Tuning a nanobody against a DUF370 protein

The starting design is a 124-residue nanobody that sits against the edge of a beta sheet in a DUF370 domain-containing protein from Oenococcus oeni.

Target sequence: MFDVIKSLLKTNDHVVINFSDSSSREIKKIERYPKNLDILVGTDTANFLIYFSTDKIVTVIPDAHTTHINPLNI

Starting nanobody: QVQLVESGGGLVQPGGSLRLSCAASGFTLSDYSTGWFRQDPGKEREFVAALSGDGSILAYADSVKGRFTISRDNAKNTLYLQMNNPKPEDTAVYYCARAGPRSLEVRPSEFAYWGQGTQVTVSS

This is the structural model for those sequences.
């Protein structure tokens, strides 16, 4: 999972990670937690550091920009 | 009645340590996202750290990375903030807060219940 997220961030400004607690974060950077490779540290688009186990990830959605809303709703 | 009571604040030297406690009553900590915020006089409350209701997701402000640790004791219904290697810029009133949802929250606007705060002063 870490390598998949790393790869997506090379071509996307952020990814949307949905967690098992039904929360989601827009993550722009991902790192492994030192000395525990099962823990990831995401930097979100507000610069908060989000700590989670890889088994808490439900979905990872590549997102070029959430502000690119389709105008068909207007 | 939901109540949050902070304790453990005081004067600490840079490079020391301090542990803040937040005794919760009127709700179970594991049913809600809870966290710590801090405030300087005349400024808005700043996010410090939070924990999701099931404890599986943690968030920290970048400014406290590697120095502060949020935790809780469900048997005592108490939330903690371990403050290691504090800096003068960590001087503030620290607030414990409870969000509306169980899922992780980090924005002050999502927190409906607040303690009265505890002063932490890091000597310069």
């Amino acid at each position: 999972m870490f390598d998949v997220i790393k790869s997506l961030l090379k071509t996307n400004d952020h990814v949307v990670i949905n967690f098992s607690d039904s929360s989601s974060r827009e993550i722009k950077k991902i790192e492994r937690y030192p000395k525990n490779l099962d823990i990831l540290v995401g930097t979100d688009t507000a610069n908060f550091l989000i700590y989670f186990s890889t088994d808490k990830i439900v979905t990872v959605i590549p997102d070029a920009h959430t502000t690119h809303i389709n105008p068909l709703n207007i | 009645q939901v109540q949050l009571v902070e304790s453990g604040g005081g004067l600490v030297q840079p490079g020391g340590s301090l542990r803040l406690s937040c005794a919760a009553s009127g709700f179970t900590l594991s049913d809600y996202s809870t966290g710590w915020f801090r405030q300087d006089p005349g400024k808005e409350r700043e996010f410090v750290a939070a924990l999701s209701g099931d404890g599986s997701i943690l968030a920290y402000a970048d400014s406290v990375k590697g120095r502060f640790t949020i935790s809780r004791d469900n048997a005592k219904n108490t939330l903690y903030l371990q403050m290691n290697n504090p800096k003068p810029e960590d001087t503030a009133v620290y607030y414990c807060a409870r969000a509306g949802p169980r899922s992780l929250e980090v924005r002050p606007s999502e927190f409906a219940y607040w303690g009265q705060g505890t002063q932490v002063t890091v000597s310069s």

Every structure here is computed, and every verdict on binding rests on a predicted assessment of the interface, not on a measurement. Residues are numbered sequentially along each chain, without an antibody numbering scheme.

The binder's Leu58, in CDR2, and its framework Tyr60 make backbone hydrogen bonds with target Tyr51 and Leu49, pairing like an extra strand. Nearby, binder Ser56 rests on the target's helical Lys56, and binder Ile57 on target Phe19. In CDR3, Ser103 and Leu104 meet the target's loop residue Asp21, while Val106 joins framework Phe47 against target Phe48. Each design below is built on the best one so far, called the template, and compared with it.

How does A59V change predicted binding? It erodes it. In CDR2, Ala59 only grazes target Leu49 and Ile50, whereas valine presses against Phe48 and Ile50. More contact need not mean a better fit: the branched side chain may crowd the paired strands.

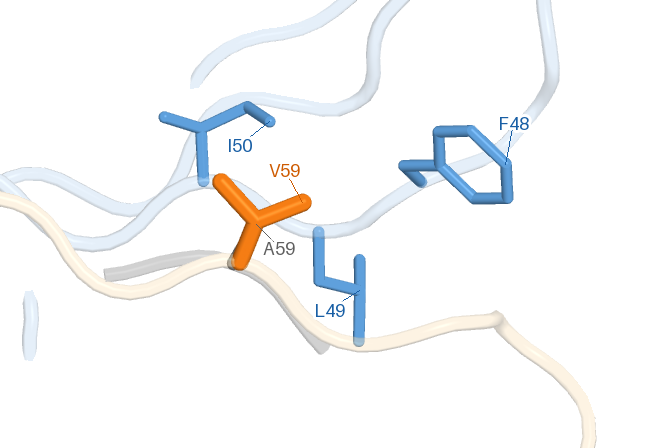
A59V beside target Phe48, Leu49 and Ile50, with the old side chain gray, the new one orange and target residues blue. Throughout, dashed lines are the polar contacts of just the one model drawn; only those that persist from model to model count as bonds in the text.

Is L58W/R107S a predicted gain in affinity? Yes, and it becomes the template. Trp58 keeps the backbone hydrogen bond to target Tyr51 and adds packing against that tyrosine and Ile39, a hydrophobic surface suited to a broad ring. Binder position 107, in CDR3, makes no lasting contact as arginine or serine. Tryptophan is the likelier contributor, though this design cannot separate the two.

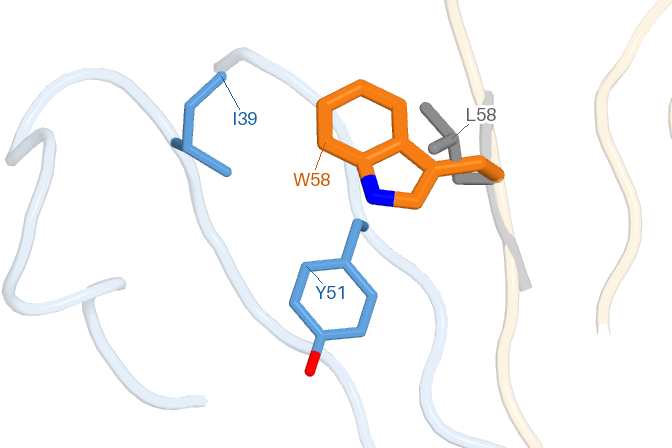
L58W with target Ile39 and Tyr51.

Suppose S56E/P108A were present. Would the model show a poorer binder? No, a better one, and both substitutions carry forward. Binder Glu56 still lies against target Lys56, and its negative charge adds a salt bridge. Binder Ile57 also picks up target Phe52. Position 108 in CDR3 stays clear of the target, but an indirect effect from removing proline remains possible.

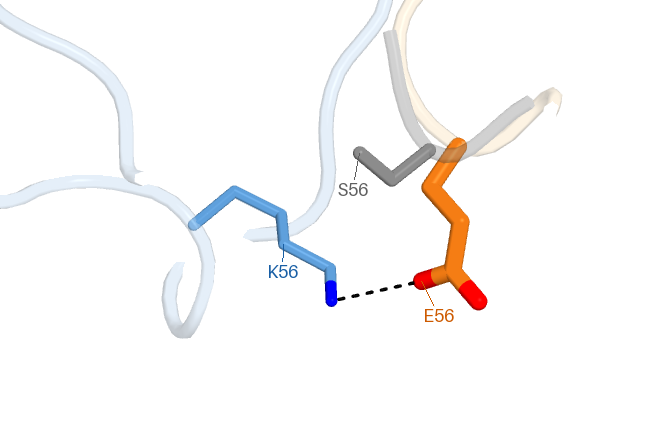
S56E with target Lys56.

Is I57L/W58I likely to make the binder stickier? No, likely far less sticky, with no reliable pose predicted. In the template, Ile57 nestles against target Phe19, Asp21 and Phe52, while Trp58 covers Ile39 and Tyr51. Both replacements are hydrophobic, which suggests that shape and size matter here.

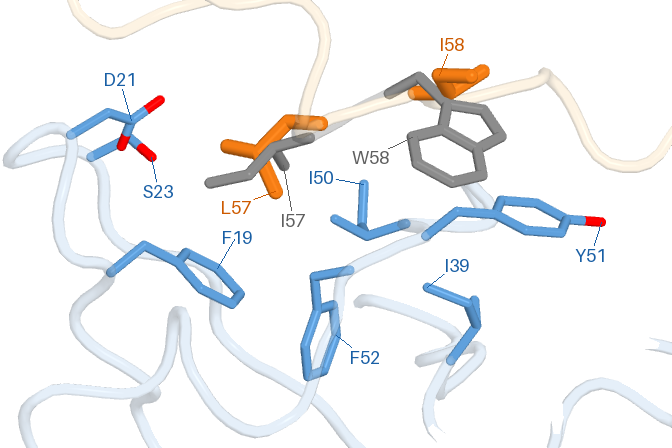
I57L/W58I on the template's pose, near target Phe19, Ile39, Tyr51 and Phe52.

Relative to the template, is W58Y/L104F predicted to be tighter or looser? Much looser, and the model cannot place it confidently. Tyrosine offers target Ile39 and Tyr51 a smaller ring. Phenylalanine adds bulk where the binder's Leu104 backbone bonds to target Asp21. Either could be responsible.

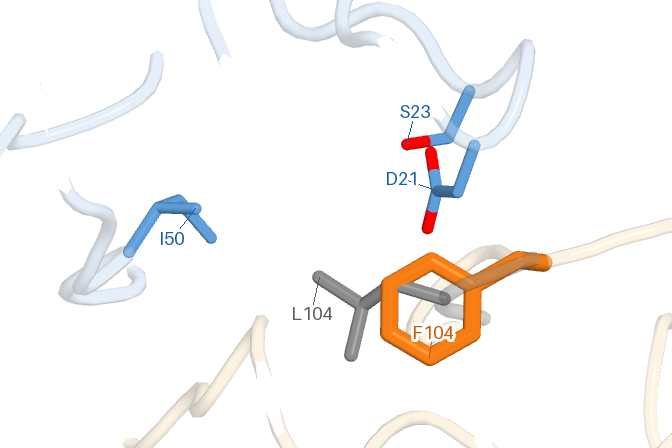
L104F on the template's pose, near target Asp21, Ser23 and Ile50.

What does S52T/L104F do to modelled binding? It erodes it severely, leaving no trustworthy pose. Binder Ser52, in CDR2, just brushes target Asp21, so both substitutions enlarge side chains near that residue. Crowding is plausible, but neither change is isolated.

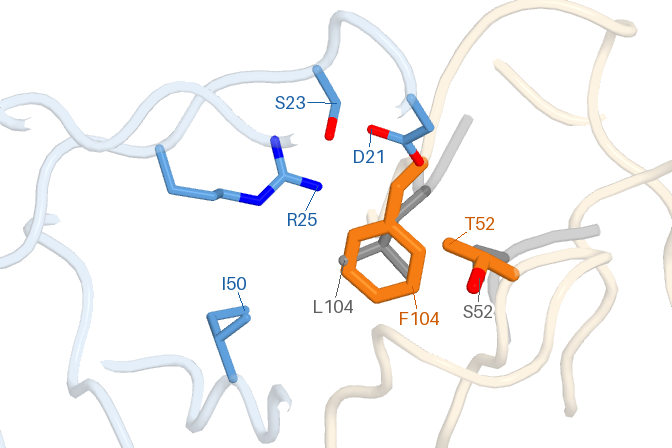
S52T/L104F near target Asp21, Ser23, Arg25 and Ile50.

Does S103K/L104D raise computed affinity? No, it reduces it sharply, and the placement becomes uncertain. Binder Ser103 fits against target Asp21 and Ser23. Lysine might complement the acid but needs much more room, while aspartate at binder position 104 risks repelling it.

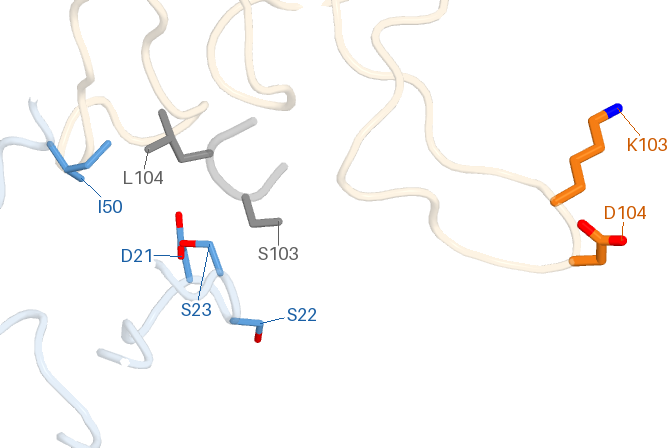
S103K/L104D on the template's pose, near target Asp21, Ser22, Ser23 and Ile50.

With E56S/W58L, would the nanobody be a poorer binder in the prediction? Yes, a far poorer one, without a dependable pose. These reversions remove the charge that pairs with target Lys56 and the ring that covers Ile39 and Tyr51. The earlier gains therefore probably owe something to at least one of those features.

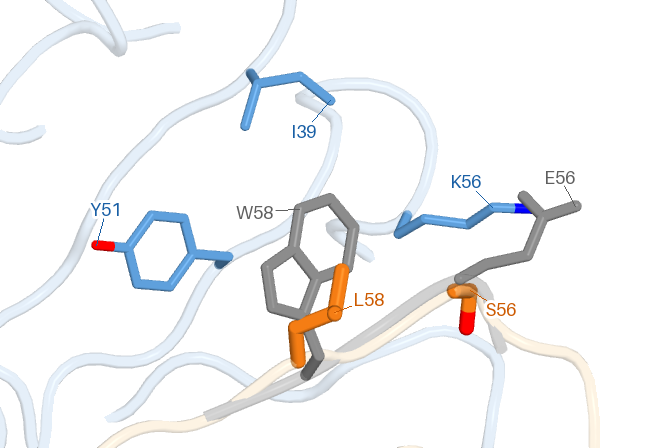
E56S/W58L on the template's pose, near target Ile39, Tyr51 and Lys56.

Is S52N likely to make the binder stickier? No, it is predicted to be far less sticky. Asparagine could in principle hydrogen-bond to target Asp21, which serine scarcely reaches, but no convincing complex emerges. This template seems to accommodate the larger side chain poorly.

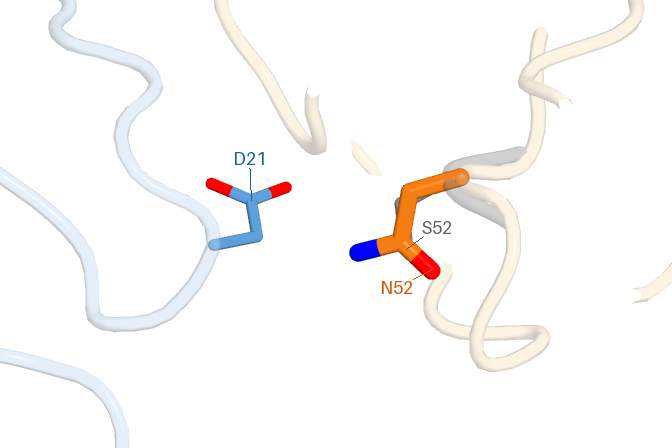
S52N on the template's pose, beside target Asp21.

Is the W58F design modelled as tighter or looser than the template? Looser. Phenylalanine retains the backbone hydrogen bond and the packing with target Tyr51, but loses Ile39. As the only change, it suggests that tryptophan's longer reach is valuable.

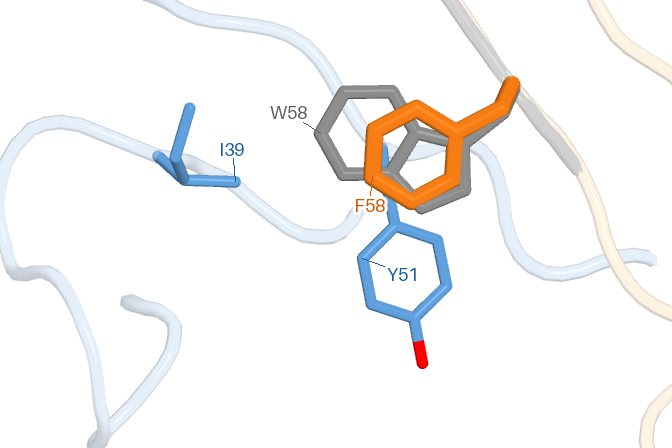
W58F with target Ile39 and Tyr51.

How does S52R affect predicted binding? It weakens it greatly, and no pose is well supported. A positive charge near target Asp21 sounds attractive, but arginine is far longer than the serine it replaces and may not fit this arrangement.

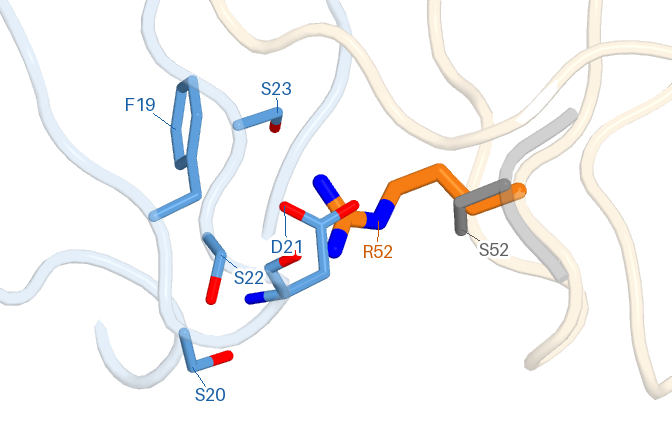
S52R on the template's pose, near target Phe19, Ser20, Asp21, Ser22 and Ser23.

Does A59V/L104Y bring an expected gain in affinity? No, a large loss, with the pose left unresolved. Binder Ala59 now rests on target Ile50, and valine has already proved unfavorable there. Tyrosine may add to the trouble by crowding the spot where binder Leu104 meets target Asp21.

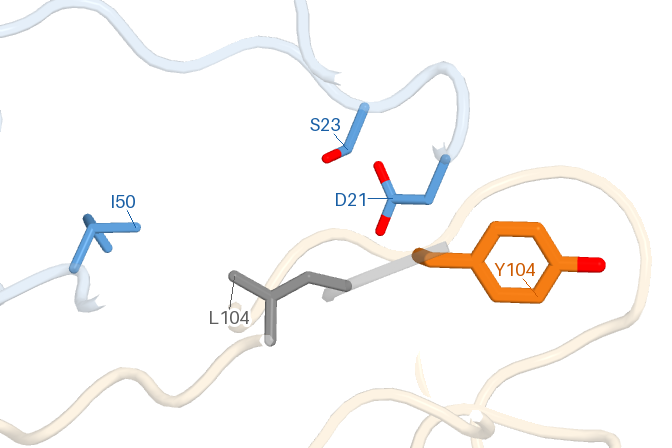
L104Y on the template's pose, near target Asp21, Ser23 and Ile50.

Suppose E105A were present. Would the predicted binder be poorer? No, better, and this becomes the template. Neither side chain at this CDR3 position holds a contact with the target. However, binder Ser103 trades packing on target Asp21 for a hydrogen bond to its backbone, and binder Ile57 reaches target Lys56. Removing the glutamate may let the loop settle differently or ease repulsion from Asp21.

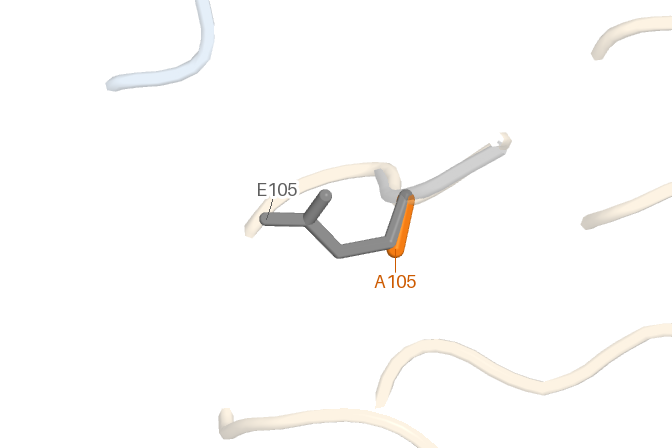
E105A, with no target residue close enough to be drawn.

On this template, is E56S/W58L likely to be stickier? No, likely far less sticky. Leu58 keeps the backbone bond to target Tyr51 but loses the packing on it and on Ile39. Binder position 56 touches target Lys56 either way, and the glutamate shows no steady salt bridge in this template. The new contacts of binder Ile57 and Ser103 also disappear. Strand pairing alone appears insufficient.

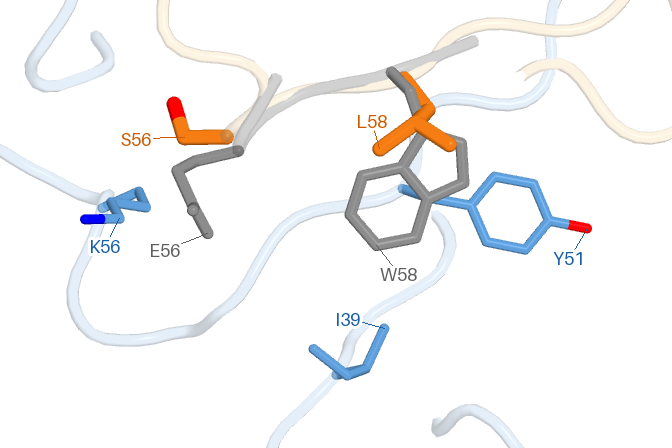
E56S/W58L with target Ile39, Tyr51 and Lys56.

Is I57T predicted to bind more tightly or more loosely? More loosely. Isoleucine lies against target Phe19, Asp21, Phe52 and Lys56, whereas the smaller, polar threonine only skims Ile50, Tyr51 and Phe52. Binder Ser103 and Leu104 also lose their hydrogen bonds to Asp21, suggesting that this hydrophobic anchor helps position CDR3.

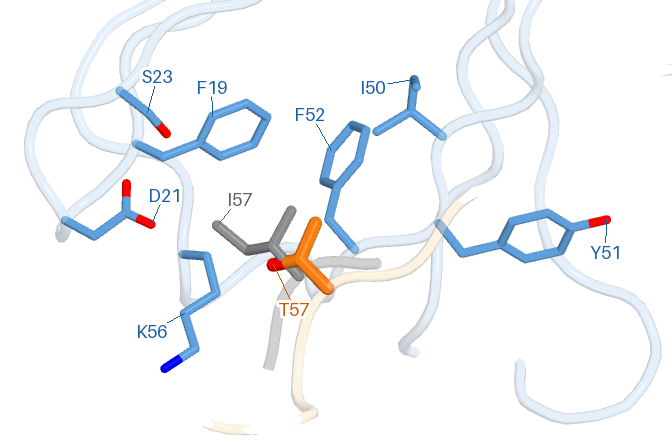
I57T near target Phe19, Asp21, Ile50, Tyr51, Phe52 and Lys56.

What does W58F do to computed binding now that Ala105 is in place? It erodes it, this time by a wide margin. Again the smaller ring keeps target Tyr51 and gives up Ile39. The contacts do not explain why the penalty is larger.

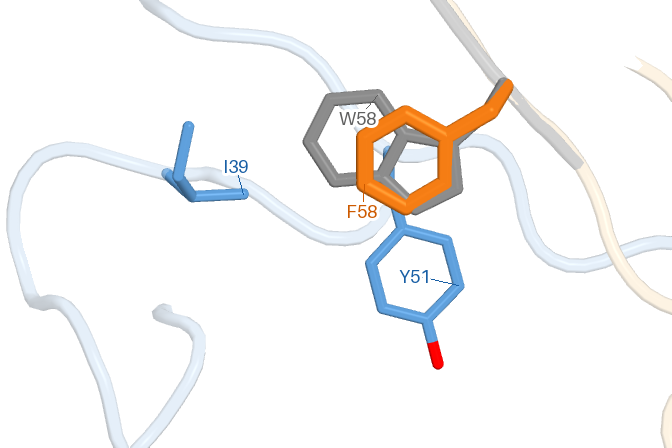
W58F in the Ala105 template, with target Ile39 and Tyr51.

Is S52N/E56F a gain in predicted affinity? No, affinity is about unchanged, and the template stays. Binder Asn52 now packs against target Asp21 and hydrogen-bonds to it, while binder Phe56 takes over the contact with target Lys56. Asparagine is thus tolerated in this setting, though whether Ala105 or Phe56 allows it is unclear. A gain and a loss could also be cancelling.

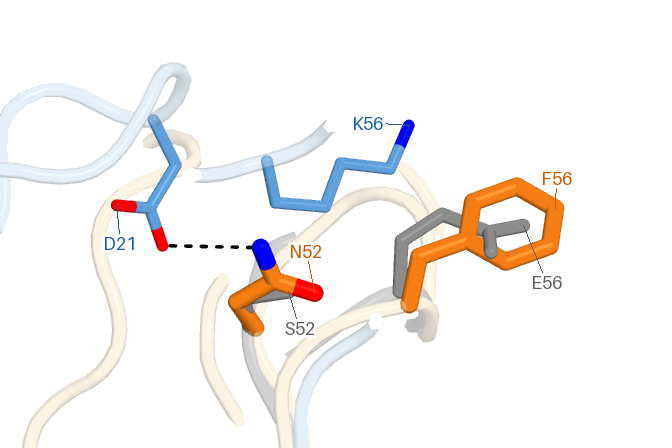
S52N/E56F with target Asp21 and Lys56.

If I57P/S103D were introduced, would the modelled binder be poorer? Yes, much poorer, with no credible pose. Proline replaces the binder's Ile57 anchor and constrains the backbone beside the strand pairing. Aspartate puts a negative charge where binder Ser103 bonds to target Asp21. Both are plausible liabilities.

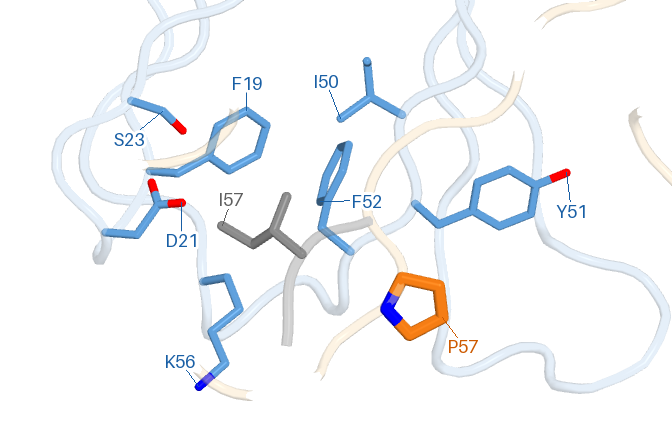
I57P on the template's pose, near target Phe19, Asp21, Phe52 and Lys56.

The best design overall carries S56E/L58W/E105A/R107S/P108A. It is predicted to bind far better than the start, with a confidently modelled interface.

Final nanobody: QVQLVESGGGLVQPGGSLRLSCAASGFTLSDYSTGWFRQDPGKEREFVAALSGDGEIWAYADSVKGRFTISRDNAKNTLYLQMNNPKPEDTAVYYCARAGPRSLAVSASEFAYWGQGTQVTVSS

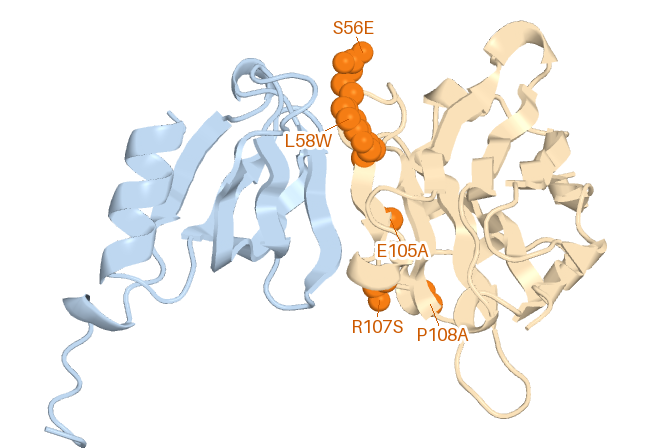
The final complex, with the target pale blue, the binder pale orange and side chains that differ from the start as orange spheres.

The predictions favor a binder that pairs its backbone with target Leu49 and Tyr51 through positions 60 and 58, then fills the surfaces alongside. Position 58 does best with tryptophan, which spans target Ile39 and Tyr51. Position 57 suits isoleucine against target Phe19 and Phe52, and position 59 favors alanine over valine. Glutamate at 56 complements target Lys56, although its charge is not shown to be essential. Binder Phe47 and Val106 cover target Phe48 and binder Lys65 rests on Leu49, but none of these is varied.

Around target Asp21, the predictions favor keeping binder Ser103 and Leu104 with their hydrogen bonds, alanine at 105, and serine as the safest choice at 52. They argue against smaller side chains at 58, threonine at 57 and arginine at 52. Proline at 57, charges at 103 or 104 and aromatic rings at 104 also look best avoided, though each is seen only alongside another substitution.